# Side-chain replacements in a minibinder against a Pedobacter TonB domain

The surface covered by the binder, on a TonB C-terminal domain-containing protein from Pedobacter, comprised strands bearing aromatic and basic side chains and an adjoining polar stretch of loop and short helix. The binder was a helical miniprotein of 93 residues.

Target sequence: MFKTLLVIFFLLLNTQSYSQIRTQDVVVDWKKAKKNHVYNSNEVDERAHFPHGESAWRKYLLDKSRYPKMDKKFQVKGKVYLSMVVEKDGSITDLVIWRGLNSQCDEDALWLIKSSGKWIPAVLKKKMVRSKVHPAINYGSI

Starting binder: MKSVEEALEEAAEAFGDLNPEEAELLMDAVFFFAQLSKRELREFGEEVERVGLEDKERLREIARKYGMDEDLEEEFVENPEIFVEVYRIVYER

Modelled complex:
């Protein structure tokens, strides 16, 4: 029911917005829009990543994860999927749980990302760009 | 090329109803491919096409080269056709 109402509301908004957009000139500062754009990883030449690569990332997770200290009922096998933006300066913004596992694993995953420091930003056409990154942190496998 | 959200929507439509284990595999595959750069996606597709889907040892080498974790590597080697379809959703559509 609630999802159906959201879809109907979205369709109504798009119909009205489409008509209004066609009658209004939207002034877009193309240089500012390009500067602020967030790229998907598959749109860039080099993806954003943790410094020193995947093996360093896996070591960081093993060293820092609080999983071994969680209550046993939270020590399950699965993944926490996150969404974040890696900024041009390597800082992380817009960090959210995309699909969680349980409360302690989710808190640990957020903390691991927040504590990881600066990442290497994505590169497109030899320039550092903002990019959307979706980390998945594996729990209970190792 | 598609965002994770767009790829998941198309994959859900393409694969139909899945049990929880199959849904996890699909999500893992989508997240993996959507994270690769456009160069990595192109190179991955070229390598798999060269090797074919029946040479499990070569497929495992490709999986490791592109950073699949052990669980994902096993799923790829055992179910490569699913991964090829997800790849096409992310790369070609």

All structures were predicted, and each outcome reflects a computed assessment of the interface rather than a measurement. Each variant was compared with the working design, the best up to that point. All replacements were in the binder.

## Met27→Ile and Gln35→Ser

With Met27→Ile and Gln35→Ser, both in helix 2, the ranking stayed about the same. Ile27 retained methionine's packing against target Tyr81 and Arg99, though not Trp98, while the short serine gave up glutamine's hydrogen bonds to target His134. Those bonds appeared dispensable in this combination.

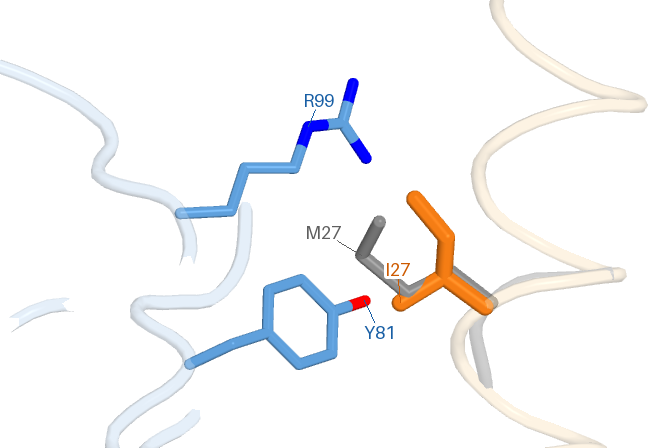
Met27→Ile near target Tyr81 and Arg99, with the old binder overlaid on the new pose (old side chain gray, new orange, target blue). These views use one predicted model apiece and draw its polar contacts as dashes; the text counts only contacts that most of the models share.

## Gln35→Glu and Lys38→Asn

Predicted affinity was essentially unchanged by Gln35→Glu with Lys38→Asn. Glutamate preserved the hydrogen bonds to target His134 and added one to Ser41. In helix 3, Asn38 kept the backbone bond to target Val44, which does not involve the side chain.

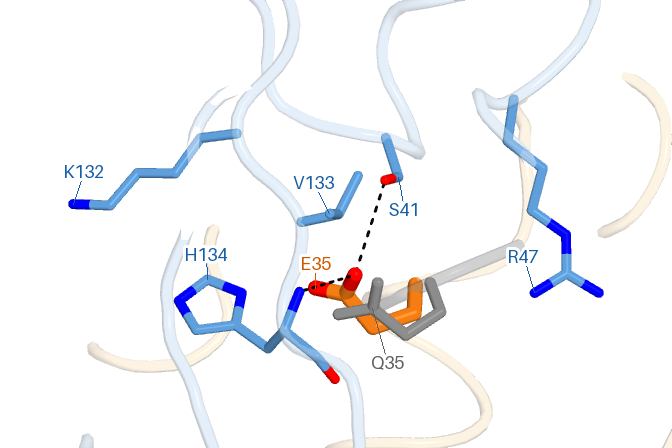
Gln35→Glu among target Ser41, Val133 and His134.

## Met27→Val, Glu40→Arg and Val90→Leu

The variant combining Met27→Val, Glu40→Arg and Val90→Leu ranked far worse, and no reliable pose emerged. Glu40 in helix 3 had formed a salt bridge with target Arg47, so arginine may have introduced repulsion. The shorter side chain at 27, or the change at peripheral position 90, could also have contributed.

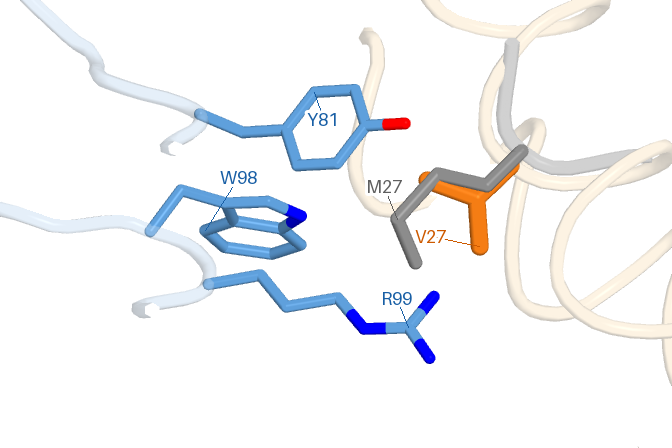
Met27→Val with target Tyr81, Trp98 and Arg99.

## Asp69→Gln and Asp71→Tyr

Asp69→Gln and Asp71→Tyr left the modelled interaction about as strong as before. Loop residue 69 and helix 5 residue 71 lost their salt bridges to target Lys79 and Lys77, respectively. Tyr71 instead lay against Lys79, which also paired with binder Glu24, perhaps in compensation.

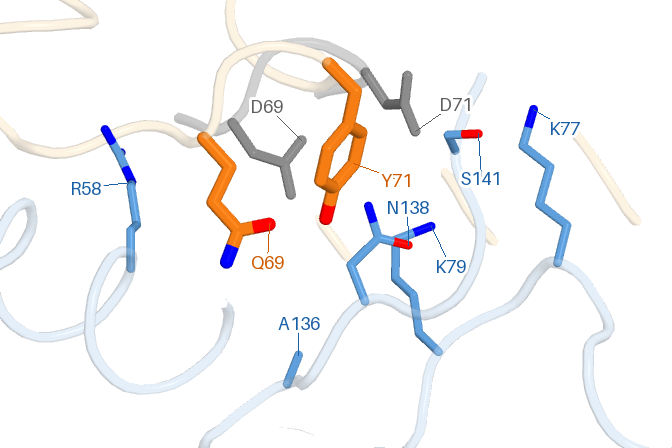
Asp69→Gln and Asp71→Tyr near target Lys77, Lys79 and Asn138.

## Glu40→Gln

On its own, Glu40→Gln decreased predicted affinity, and the binder could not be placed with confidence. Glutamine matches glutamate in size but lacks its charge, suggesting that the salt bridge to target Arg47 helped anchor helix 3.

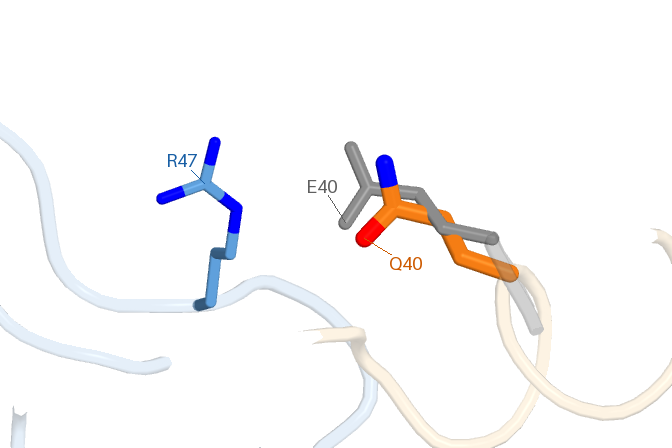
Glu40→Gln beside target Arg47.

## Glu24→Asp, Asp28→Glu and Asp69→Ser

Together, Glu24→Asp, Asp28→Glu and Asp69→Ser were expected to hurt binding. Previously, Glu24 had paired with target Arg99, and both aspartates with target Lys79. Altering the reach of two acids and removing a third may have disrupted this network, although the new pose was too uncertain to tell.

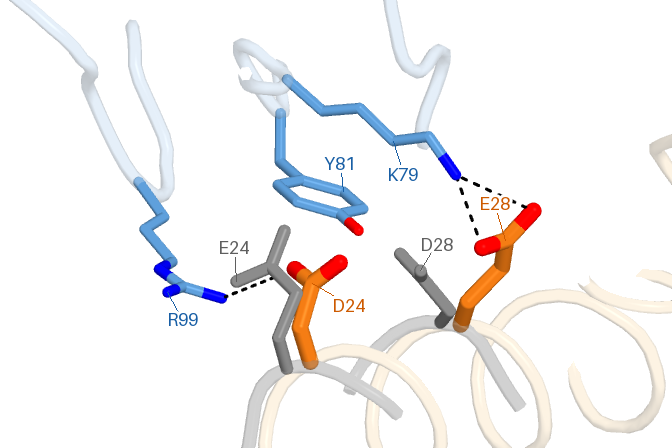
Glu24→Asp and Asp28→Glu with target Lys79, Tyr81 and Arg99.

## Asp71→Gln

Asp71→Gln made no appreciable difference to the ranking. A hydrogen bond to target Asn138 replaced the links to Lys77 and Ser141, again suggesting that position 71 did not require a charge.

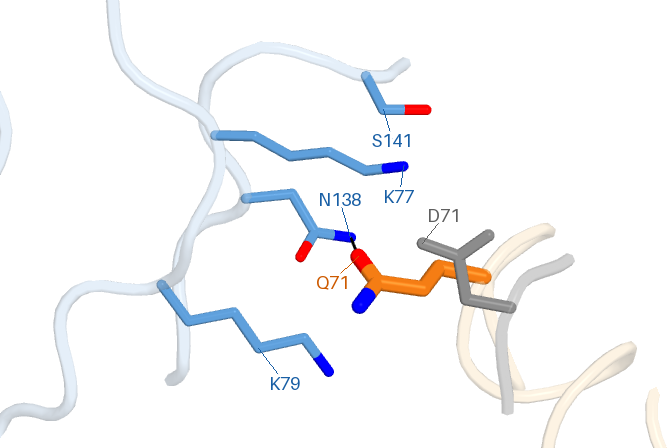
Asp71→Gln near target Lys77, Asn138 and Ser141.

## Lys38→Asn

Tested alone, Lys38→Asn ranked level with the working design. The backbone hydrogen bond to target Val44 survived the exchange of a long, basic side chain for a short amide.

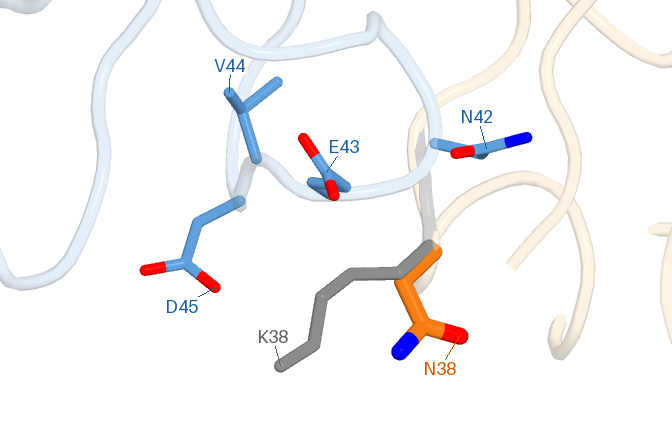
Lys38→Asn alongside target Val44 and Asp45.

## Lys38→His

Predicted affinity held steady with Lys38→His. The imidazole ring was accommodated with the same bond to target Val44, consistent with a contact made chiefly through the main chain.

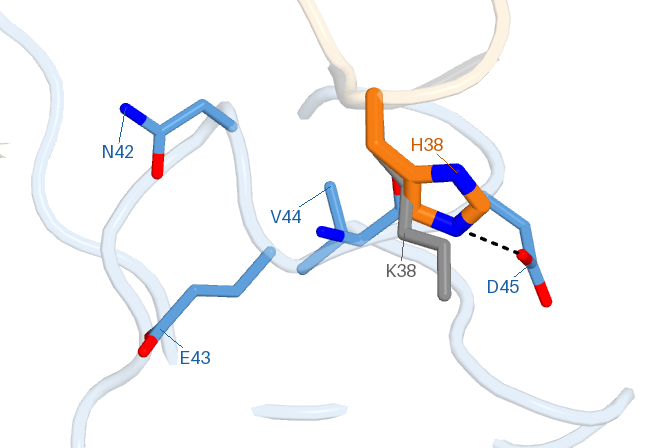
Lys38→His near target Val44 and Asp45, with the old binder overlaid on the new pose.

## Met1→Leu and Lys38→Thr

The modelled interaction became weaker with Met1→Leu and Lys38→Thr, and no dependable pose remained. Met1 had rested against target Asn42. Leucine may have fitted there less well, or β-branched threonine may have distorted the backbone facing target Val44; the two effects could not be separated.

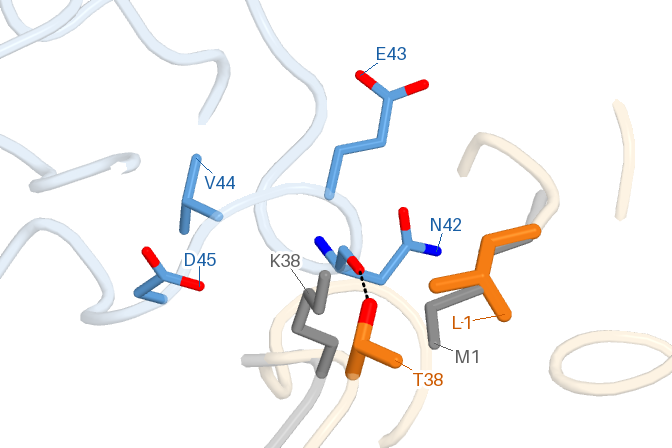
Met1→Leu and Lys38→Thr with target Asn42 through Asp45.

## Ala34→Gln and Gln35→Asn

Ala34→Gln with Gln35→Asn greatly increased predicted affinity, and this variant replaced the starting sequence as the working design. At the end of helix 2, Gln34 only grazed the target, as alanine had, while Asn35 kept the hydrogen bond to the backbone of target His134 but lost the one to its ring. Elsewhere, binder Val4 and Glu5 gained packing against target Trp98, and the backbone of binder Phe33 bonded to target Asn42. The binder may have settled more snugly, though neither replacement could be credited alone.

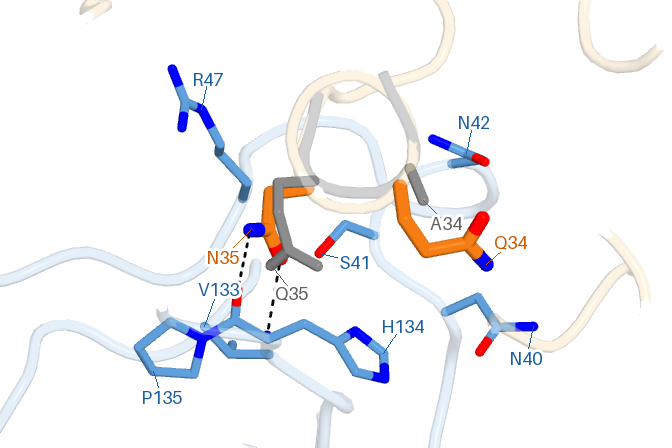
Ala34→Gln and Gln35→Asn near target Ser41, Asn42 and His134.

## Glu5→Phe and Phe31→Tyr

Glu5→Phe and Phe31→Tyr made the modelled interaction much weaker. In helix 1, Phe5 still touched target Trp98 but could not hydrogen-bond to it. Phe31 had nestled among target Tyr81, Trp98 and His134; tyrosine left Trp98 and bonded to the backbone of target Leu82. Either disturbance around the tryptophan might have outweighed the new bond.

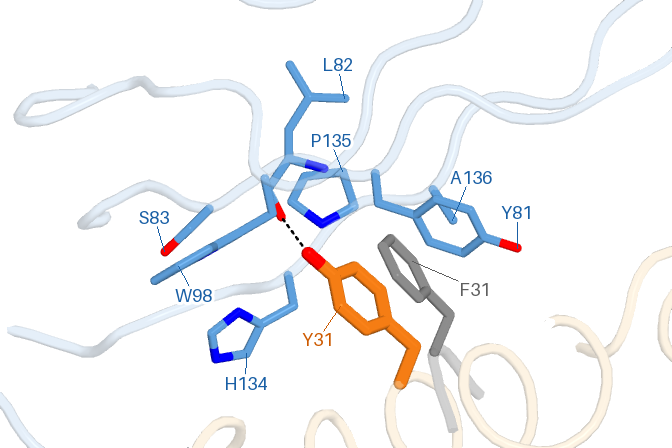
Phe31→Tyr among target Tyr81, Leu82, Trp98 and His134.

## Lys2→Tyr

Lys2→Tyr ranked better and was carried forward. Lysine in the N-terminal loop had scarcely reached target Asn40, whereas Tyr2 made a backbone hydrogen bond to it, and binder Tyr91 gained packing against target Asn42. The benefit of the ring may therefore have been indirect.

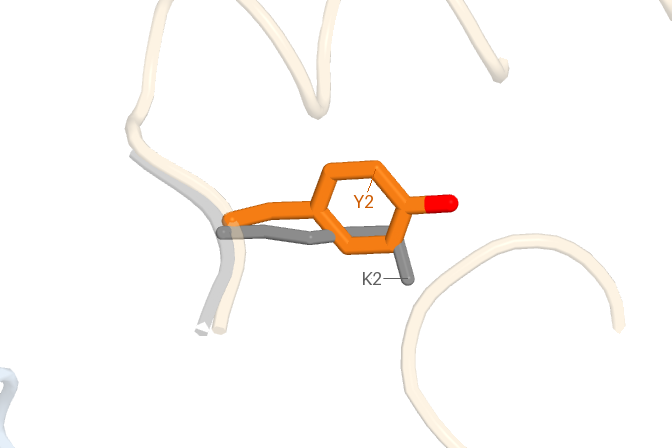
Lys2→Tyr, with no target residue near enough to draw.

## Leu36→Gly

Predicted affinity decreased sharply with Leu36→Gly, in the loop between helices 2 and 3. Glycine retained the bond to the backbone of target Asn42 but lost the one to its side chain, and binder Phe33, Leu41 and Tyr91 also lost their hold on that residue. Leucine probably steadied a loop that glycine left too flexible.

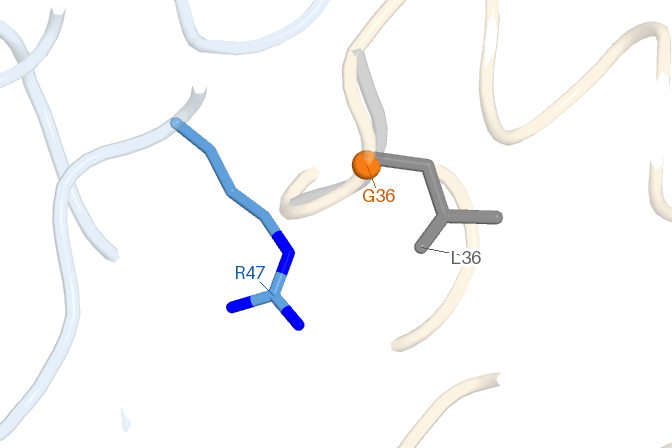
Leu36→Gly near target Arg47, with the old binder overlaid on the new pose.

## Ala23→Gln, Met27→Ile and Ser37→Pro

Combining Ala23→Gln, Met27→Ile and Ser37→Pro was expected to hurt binding substantially. Position 23 made no lasting contact before or after, and Ile27 lost packing against target Trp98. Pro37 extended serine's contact with target Val44 along to Arg47, but binder Phe33 and Leu36 lost their hydrogen bonds to target Asn42. Proline's constrained backbone was a plausible cause, though it was not tested alone.

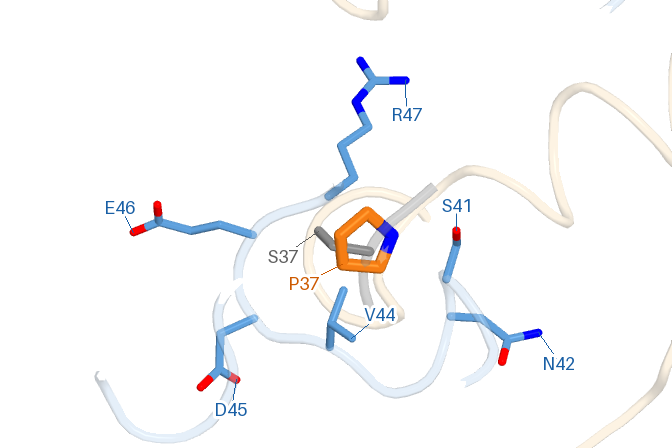
Ser37→Pro beside target Asn42, Val44 and Arg47.

## Glu5→Asp, Met27→Ile and Asp71→Thr

The modelled interaction grew stronger with Glu5→Asp, Met27→Ile and Asp71→Thr, and all three were kept. The shorter Asp5 still hydrogen-bonded to target Trp98 but no longer packed against it. Ile27 now met target Tyr81 and Trp98 without Arg99, and Thr71 only brushed target Asn138 and Ser141, which aspartate had engaged. These reduced contacts did not explain the gain.

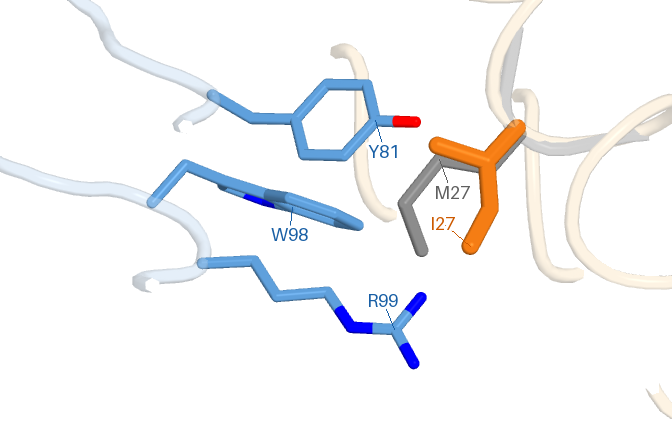
Met27→Ile with target Tyr81, Trp98 and Arg99.

## The accumulated replacements

The best design carried Lys2→Tyr, Glu5→Asp, Met27→Ile, Ala34→Gln, Gln35→Asn and Asp71→Thr. It ranked far better than the start, and its interface was confidently predicted.

Final binder: MYSVDEALEEAAEAFGDLNPEEAELLIDAVFFFQNLSKRELREFGEEVERVGLEDKERLREIARKYGMDETLEEEFVENPEIFVEVYRIVYER

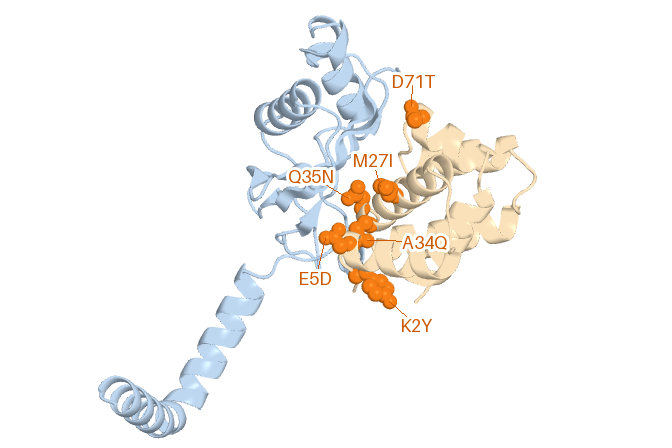
The final complex, with the target pale blue, the binder pale orange and the replaced side chains as orange spheres.

Against this target, the predictions favored nonpolar side chains at binder positions 4, 8, 27 and 31 covering target Tyr81, Trp98 and His134, with a hydrogen-bond acceptor at 5. Acids at 24, 28 and 40 complemented target Arg99, Lys79 and Arg47, with the clearest evidence for Glu40. Tyr2 and the Gln34–Asn35 pair were also favored, whereas position 71 tolerated neutral residues and position 38 accepted asparagine or histidine.

The predictions further favored preserving the backbone bonds from binder residues 33–38 to target Asn42 and Val44. They argued against glycine at 36 and loss of the negative charge at 40 and, less certainly because other replacements accompanied them, against proline at 37, threonine at 38, phenylalanine at 5 and tyrosine at 31.